Student: A loop phenylalanine, ringed by antibody side chains, stands out at this site on bacterial TsaE, a tRNA threonylcarbamoyladenosine biosynthesis protein.

The target: MPDKRELNKIITNSPEETVGVGKKIASRLKSGDIIYLYGELGSGKTVLVKGICQGLGVKEDVTSSSFVIATEYKGKILVSHIDLYRLDKGDIAELPIDEYILQDGITLIEWADRINNRYKEGLCIKINIIGTNKREFIFENFRD

The starting antibody Fv: VH: QVQLQESGPGLVKPSETLSLTCTVSGFLMAIYPWHWVRQAPGKGLEWLGVIDHKGDTLYNTPFTSRLTISVDTSKNQFSLKLSSVTAADTAVYYCARQSSKGLDHWGQGTLVTVSS VL: EIVLTQSPDFQSVTPKEKVTITCRASQSNSAGVHWYQQKPDQSPKLLIKHSSILLSGIPSRFSGSGSGTDFTLTINSLEAEDAATYYCQQLYNNRITFGQGTKLEIK

Predicted complex (target, then binder):
Amino acid sequence: MPDKRELNKIITNSPEETVGVGKKIASRLKSGDIIYLYGELGSGKTVLVKGICQGLGVKEDVTSSSFVIATEYKGKILVSHIDLYRLDKGDIAELPIDEYILQDGITLIEWADRINNRYKEGLCIKINIIGTNKREFIFENFRD
Amino acid sequence: QVQLQESGPGLVKPSETLSLTCTVSGFLMAIYPWHWVRQAPGKGLEWLGVIDHKGDTLYNTPFTSRLTISVDTSKNQFSLKLSSVTAADTAVYYCARQSSKGLDHWGQGTLVTVSS
Amino acid sequence: EIVLTQSPDFQSVTPKEKVTITCRASQSNSAGVHWYQQKPDQSPKLLIKHSSILLSGIPSRFSGSGSGTDFTLTINSLEAEDAATYYCQQLYNNRITFGQGTKLEIK
């Protein structure tokens, strides 16, 4: 049964396909899930978050620019979106991240490598740039 | 518990600079945007501007030429200066913490009267 | 720039009655509204986030609804302590806008 155990990779060829991956991820999420997103600047983390939020019924625009590190969106369930890009390591030490993790919703964390020594449990997605419009998504800890 | 407290002179002369400080306790400033909001006597709430822990600001358009917001995270404080005040600037001034898209914690407010 | 217009500006109400306050945004932007209660001589207090989600500790007689440009705050069985001014608010493009307020007084 090789295809049951090793289907942990998806490749996309456009931002639109990445949104589609996000919608597919959303259908597999349950209340209390935390998703950790890893990848370099421009890898498509926020595009994936948009897709996940759309799949959860969020109608508001999802963006990565803001004064706000953590934003909530209302879909069919509440979604907490945390983007750690603007924080230095010293800022991270002072971050009360537990206050942003939803027990009765979905939590999405961009730039999760900045907190990885504190929060190792949850669903992980690593995004690699493998071409101009090509992205590789590697999934860990997702339920079958 | 998070508490915000405004402080500064309650009386300012016309044409001078209104200066206020908000002291935050019970929480670190590092990850929240911090706002100033004012309310003239008998009037509604008026948003003035916002600052983050790195000092980036955004001001409500009518105030861009007169308003300066600053932050000192080592003291857990952020401040407001409004230059060239007139009687129209008489108001209760509030500091507030942003959480997501709303203001979930407010100071008690301080009345500043602009009068000769 | 978004303008939020509340209606009515003022309403005199009887305890136990249902009260509805409206907030209209000048543009449809898919953003929701937040609702605040301000009692006399007090700071505003956040009641409802994202148009319809009550904050912890807020009585269940308060509810919110709406989308697009039209939003409502409802108090299903008014109590005397609900006499206050109510504000709607949006955050859009990193800017905050408040409605002009609706003052409720007890008859």
């Amino acid at each position: 049964m090789p295809d049951k155990r090793e289907l942990n990779k998806i490749i996309t060829n456009s931002p639109e396909e990445t949104v589609g991956v996000g919608k597919k991820i959303a259908s597999r999420l349950k209340s209390g899930d935390i998703i950790y997103l890893y990848g370099e600047l421009g890898s498509g983390k926020t595009v994936l978050v948009k897709g996940i939020c759309q799949g959860l019924g969020v109608k508001e625009d999802v963006t990565s620019s803001s004064f706000v590190i953590a934003t909530e969106y209302k879909g069919k369930i509440l979604v907490s979106h945390i983007d750690l890009y603007r924080l230095d390591k010293g800022d991270i030490a002072e971050l009360p991240i537990d206050e942003y993790i939803l027990q009765d919703g979905i939590t999405l964390i961009e730039w999760a490598d900045r907190i990885n020594n504190r929060y190792k449990e949850g669903l992980c997605i690593k995004i690699n740039i493998i071409g101009t419009n090509k992205r590789e998504f590697i999934f860990e800890n997702f339920r079958d | 518990q998070v508490q915000l407290q405004e402080s500064g002179p309650g009386l300012v002369k016309p044409s001078e600079t209104l200066s206020l400080t908000c002291t935050v306790s019970g929480f670190l400033m590092a990850i929240y945007p911090w706002h100033w909001v004012r309310q003239a006597p008998g009037k509604g709430l008026e948003w003035l501007g916002v600052i983050d822990h790195k000092g980036d600001t955004l001001y409500n358009t009518p105030f861009t030429s007169r308003l300066t917001i600053s932050v000192d995270t080592s003291k857990n404080q952020f401040s407001l200066k409004l230059s060239s005040v007139t009687a129209a600037d008489t108001a209760v001034y509030y500091c507030a913490r942003q959480s997501s898209k709303g203001l979930d914690h407010w100071g008690q407010g301080t009345l500043v009267t602009v009068s000769s | 720039e978004i303008v939020l217009t509340q209606s009515p500006d003022f309403q005199s109400v009887t305890p136990k009655e249902k009260v509805t306050i409206t907030c209209r945004a000048s543009q449809s932007n898919s953003a929701g509204v937040h609702w605040y209660q301000q009692k006399p001589d007090q700071s505003p207090k956040l009641l409802i986030k994202h148009s319809s989600i009550l904050l912890s500790g807020i009585p269940s007689r308060f509810s919110g609804s709406g989308s697009g440009t039209d939003f409502t705050l409802t108090i299903n069985s008014l109590e005397a302590e609900d006499a206050a001014t109510y504000y709607c608010q949006q955050l859009y493009n990193n800017r905050i806008t408040f409605g002009q307020g609706t003052k409720l007084e007890i008859k």

Tutor: That is F67. Binder residues carry HC or LC, for heavy or light chain, numbered sequentially along each; unprefixed residues are the target's. Every structure and outcome here is computed rather than measured.

Student: The first mutant changes HC I to V at position 31, H to L at 53 and K to Y at 101. HC I31 touches I69, L95, P96 and Y100, HC H53 grazes L87 and D91, and HC K101 salt-bridges E60.

Tutor: It is expected to be a stronger binder and becomes the parent sequence. Valine keeps the hydrophobic contacts, leucine stays peripheral and tyrosine brushes E72. The E60 bridge seems dispensable, but no single mutation can take credit.

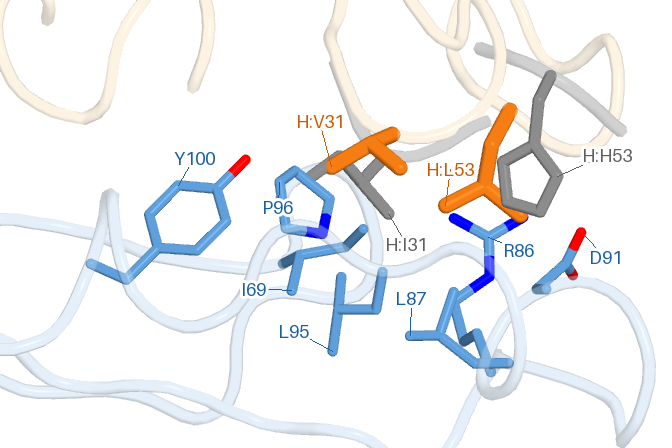
HC I31 to V and H53 to L near I69, L87 and Y100, with old side chains gray, new ones orange and target residues blue. Only one of the repeated predictions is pictured each time, with dashes for its possible hydrogen bonds; the discussion ignores those that don't recur across predictions.

Student: What about LC H to E at position 50? The histidine hydrogen-bonds to E72 and lies against K74.

Tutor: Expect a far weaker binder, with no reliable pose. Glutamate probably repels E72.

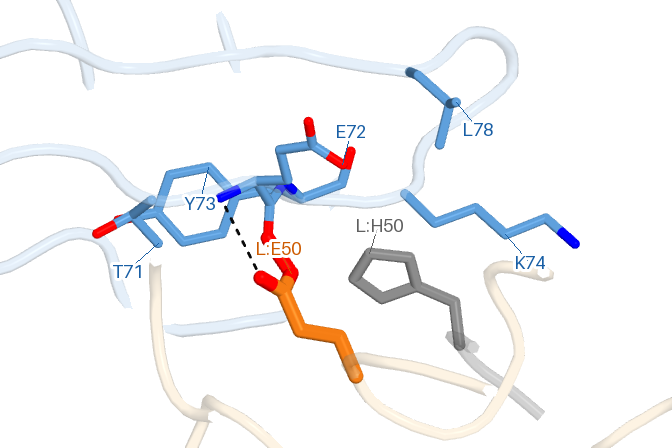
LC H50 to E, with E72 and K74.

Student: And HC F to S at position 27, D to L at 56 and S to Q at 100? The originals respectively touch P96, salt-bridge R86 and bond backbone-to-backbone with E72.

Tutor: A much weaker binder is expected. No dependable complex emerges, though losing a ring and a charge pair could both contribute.

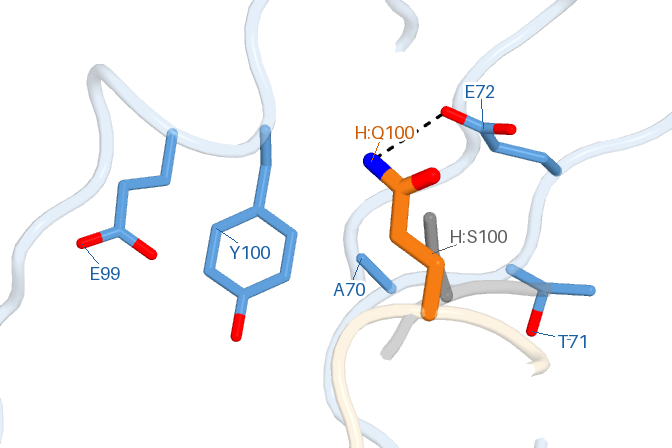
HC S100 to Q, with A70, T71 and E72.

Student: HC L28 rests against E94. What does L to K at position 28 do?

Tutor: That mutant is expected to be a far weaker binder. Lysine still touches E94 and the charges look complementary, so the contacts don't explain it.

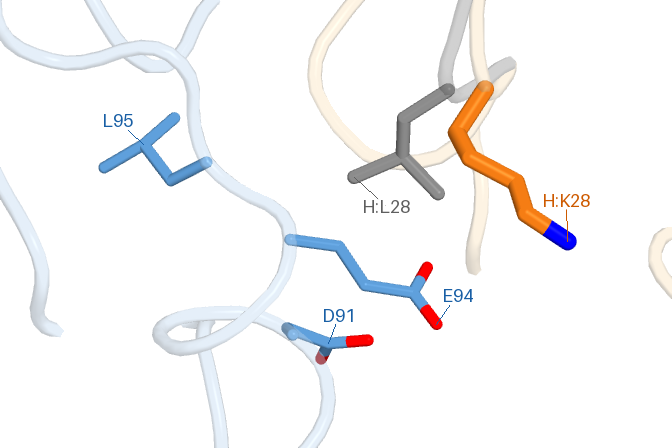
HC L28 to K, with D91, E94 and L95.

Student: Take HC F to I at position 27, V to L at 31 and S to T at 100. These touch P96, the hydrophobic patch around I69, and strand residues A70 to E72.

Tutor: Predicted binding is about the same, so the parent sequence stays. Isoleucine loses P96 and leucine loses Y100, while threonine gains Y100, perhaps compensating.

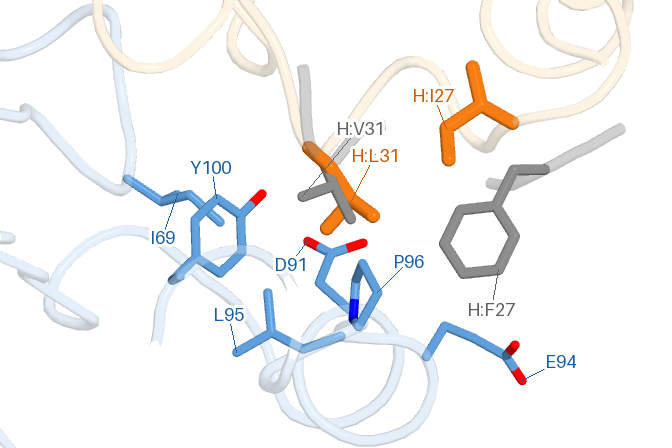
HC V31 to L and F27 to I, with I69, P96 and Y100.

Student: What about HC P to G at position 33, where proline sits against F67 and V68?

Tutor: This is expected to be a stronger binder and is carried forward. Glycine only skims both, while HC Q98 now reaches V68. Removing the ring may let the loops settle better.

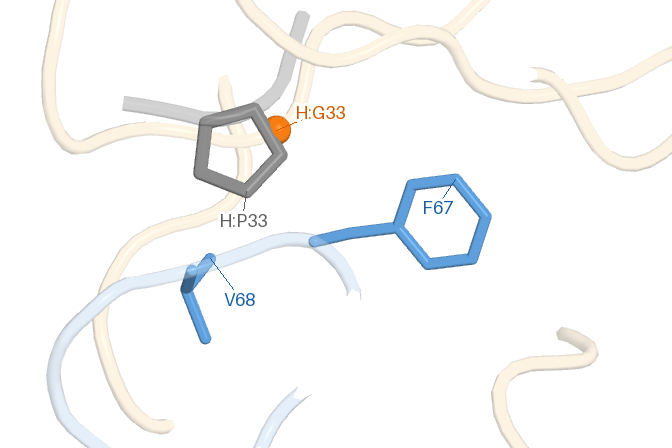
HC P33 to G, with F67 and V68.

Student: Next come HC Q to W at position 98, LC H to E at 50 and LC N to Q at 94, whose original partners include V68, E72 and F67, respectively.

Tutor: The prediction is a far weaker binder without a settled pose. The glutamate was damaging alone, so the other mutations cannot be judged.

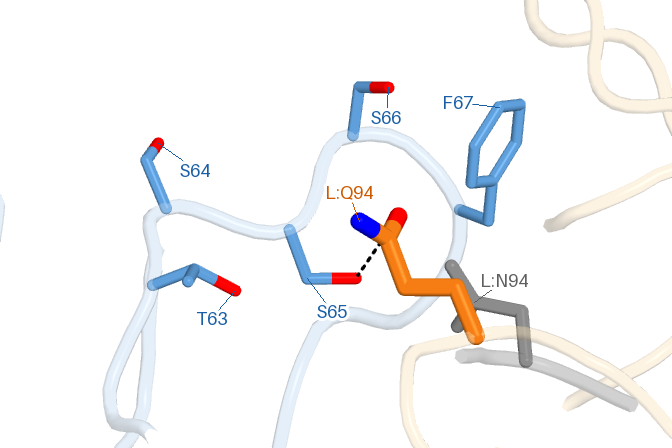
LC N94 to Q, with S65, S66 and F67.

Student: And HC Y to G at position 32, L to V at 58 and S to T at 99? Tyrosine hydrogen-bonds to E99, leucine touches F67 and serine grazes V68.

Tutor: It is expected to be a much weaker binder. Valine keeps F67, but the E99 bond goes, as does HC S100's backbone pairing with E72. Losing the tyrosine may shift the fit.

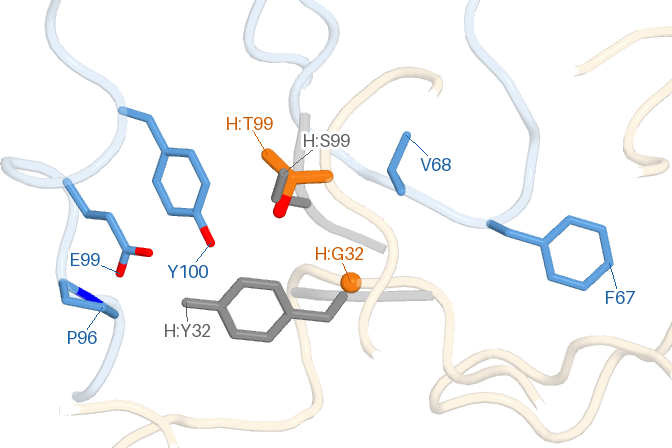
HC Y32 to G and S99 to T, with V68, E99 and Y100.

Student: Suppose HC changes Y to Q at position 32, G to Y at 33 and K to R at 54. The originals bond to E99, skim F67 and V68, and salt-bridge D88 and D91.

Tutor: A far weaker binder is predicted, with no trustworthy placement. Tyrosine at HC 33 may crowd F67, though nothing isolates that.

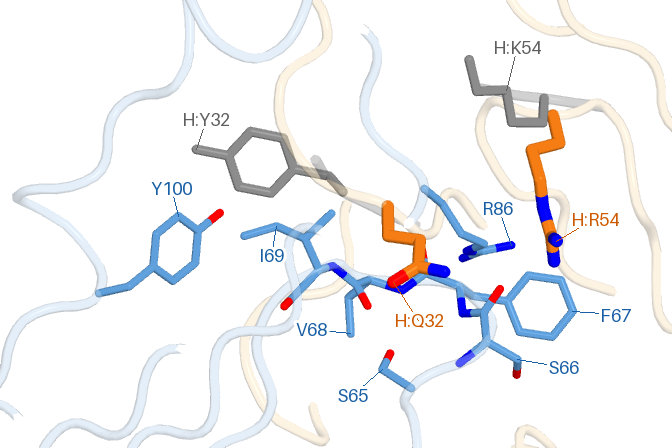
HC Y32 to Q and K54 to R, laid onto the parent's pose near F67, R86 and Y100.

Student: How about HC S to W at position 100, LC S to D at 30 and LC I to R at 53? They meet the E72 strand, K59, and K74 with L78.

Tutor: Expect a much weaker binder, its pose uncertain. Tryptophan might not fit, aspartate might repel nearby E60, and arginine might repel K74.

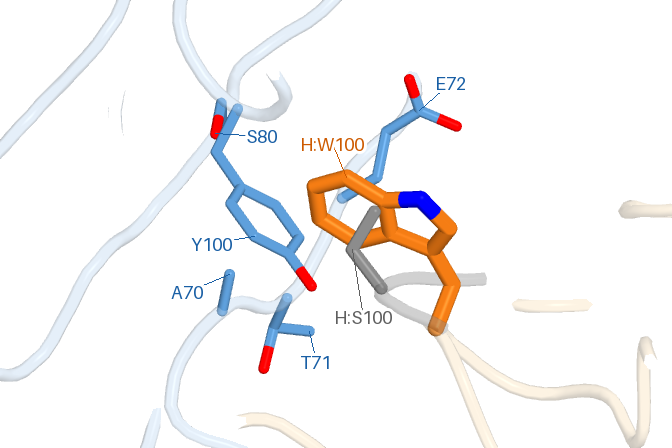
HC S100 to W, with T71, E72 and Y100.

Student: Consider HC D to Q at position 56, LC S to Y at 30 and LC A to N at 31. Aspartate salt-bridges R86, serine touches K59 and alanine grazes E60.

Tutor: Expected binding is essentially unchanged, and the parent sequence stands. Glutamine meets F67, tyrosine adds E60, and asparagine bonds to the backbone of E72 and K74, possibly offsetting the lost bridge.

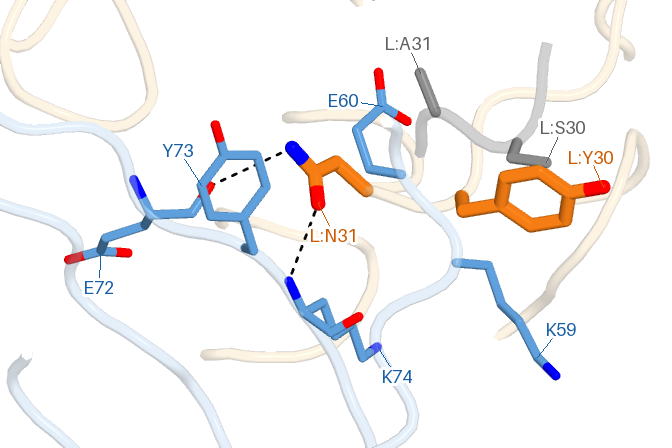
LC S30 to Y and A31 to N, with K59, E60, E72 and K74.

Student: What of HC L to M at position 28, Y to F at 32 and G to T at 33, currently beside E94, E99 and F67?

Tutor: Together they are expected to give a far weaker binder. Methionine has no steady partner, phenylalanine touches Y100 but cannot hydrogen-bond to E99, and HC Q98 loses V68, perhaps displaced by threonine.

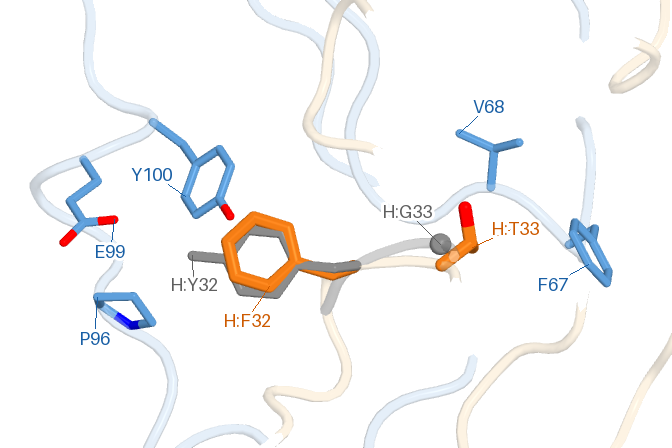
HC Y32 to F and G33 to T, with F67, V68 and E99.

Student: HC L58 lies against F67. What happens with L to F at position 58?

Tutor: It is expected to be a weaker binder. The ring keeps F67 and adds S66, but HC K54 loses its D91 bridge. Extra bulk may nudge the neighbors out of place.

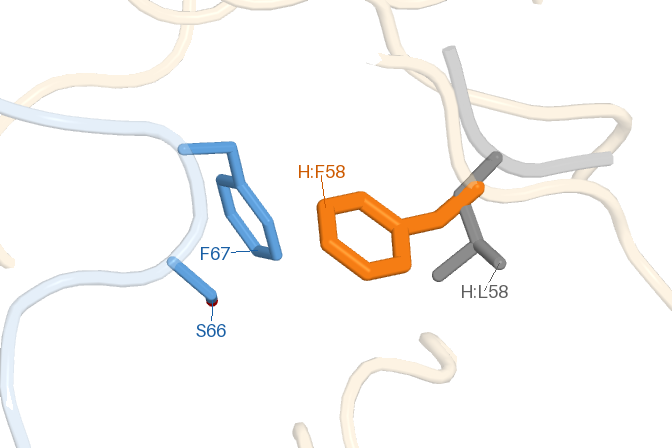
HC L58 to F, with S66 and F67.

Student: And HC A to D at position 30, V to E at 31 and L to I at 58? These contact D91, the I69 patch and F67.

Tutor: A much weaker binder is expected, with no convincing pose. Likely causes are aspartate facing acidic D91 and glutamate entering a hydrophobic patch.

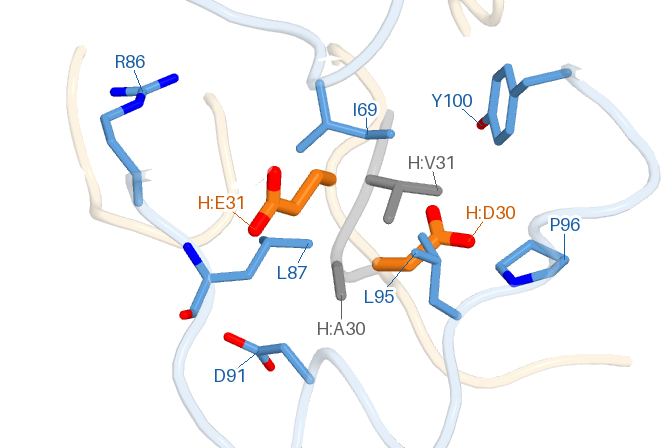
HC V31 to E and A30 to D, laid onto the parent's pose near I69, D91 and L95.

Student: Try HC L to Y at position 28, G to I at 33 and S to H at 100, which adjoin E94, F67 and the E72 strand.

Tutor: This is expected to be a far weaker binder. Tyrosine keeps E94 and histidine adds an E72 hydrogen bond. Isoleucine contacts F67 and V68 while HC L58 and HC Q98 lose them, suggesting crowding.

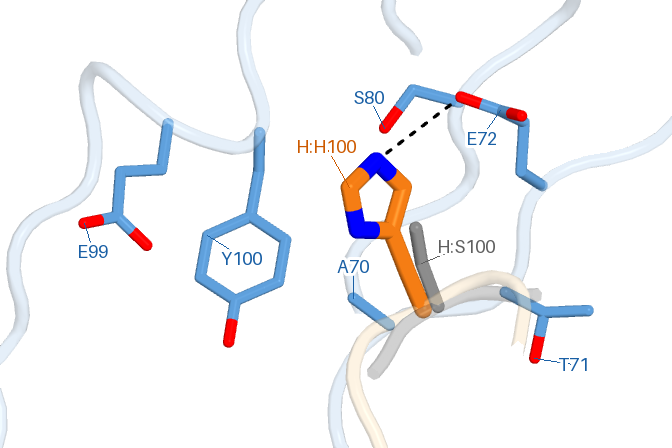
HC S100 to H, with T71, E72 and Y100.

Student: What about LC A to K at position 31, where alanine grazes E60?

Tutor: Expect a weaker binder. Lysine brushes T71, E72 and Y73 without pairing with E60. HC bridges to D91 and R86 disappear, so the antibody may shift.

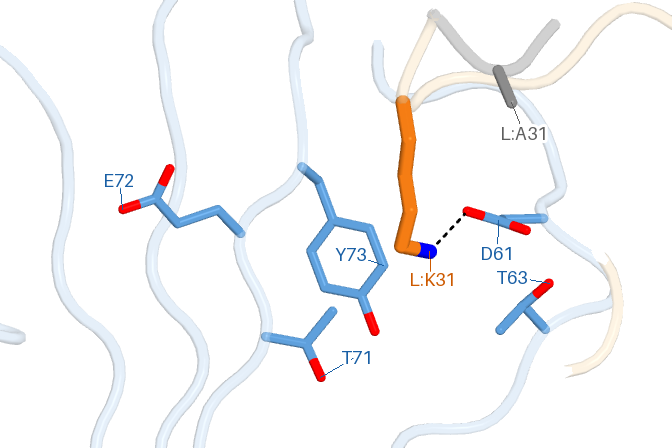
LC A31 to K near T71, E72 and Y73, with the parent laid onto the new pose.

Student: And HC V to A at position 31, HC S to K at 100 and LC S to G at 30? They touch the I69 patch, the E72 strand and K59.

Tutor: This mutant is expected to be a stronger binder and is kept. Alanine pairs backbones with I69, lysine adds an E72 salt bridge to its backbone bond, and glycine skims K59 and E60. The new bonds may outweigh those lost to E99, D91 and, from HC D56, R86.

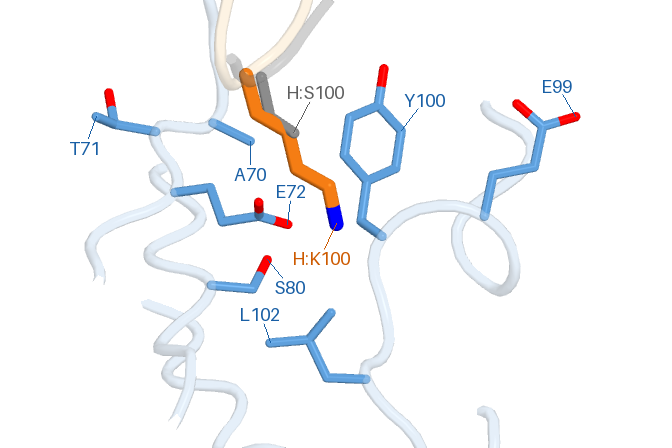
HC S100 to K, with A70, T71 and E72.

Student: Which design is best overall?

Tutor: That one, expected to be a far stronger binder than the start. It carries HC A31, G33, L53, K100 and Y101, plus LC G30.

Its sequence: VH: QVQLQESGPGLVKPSETLSLTCTVSGFLMAAYGWHWVRQAPGKGLEWLGVIDLKGDTLYNTPFTSRLTISVDTSKNQFSLKLSSVTAADTAVYYCARQSKYGLDHWGQGTLVTVSS VL: EIVLTQSPDFQSVTPKEKVTITCRASQSNGAGVHWYQQKPDQSPKLLIKHSSILLSGIPSRFSGSGSGTDFTLTINSLEAEDAATYYCQQLYNNRITFGQGTKLEIK

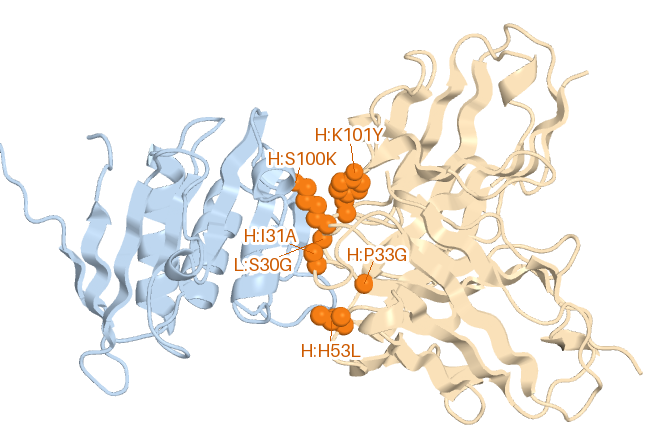
The final complex, with the target pale blue, the binder pale orange and side chains differing from the start as orange spheres.

Student: So what does this target want?

Tutor: The predictions favor two anchors. One surrounds F67 with aliphatic HC V50 and HC L58, plus LC N94 and HC D52, which also salt-bridges R86. The other meets E72 with positive or hydrogen-bonding partners, HC K100, LC K49 and LC H50, alongside backbone pairing.

They also favor a nonpolar residue at HC 31 against I69, glycine at HC 33, leucine at HC 28 and probably tyrosine at HC 32, though positions 31 and 32 change only in combinations. They disfavor acids facing E72 or the hydrophobic patch, added bulk at HC 33 or HC 58, and lysine at HC 28 or LC 31, despite the acidic residues nearby.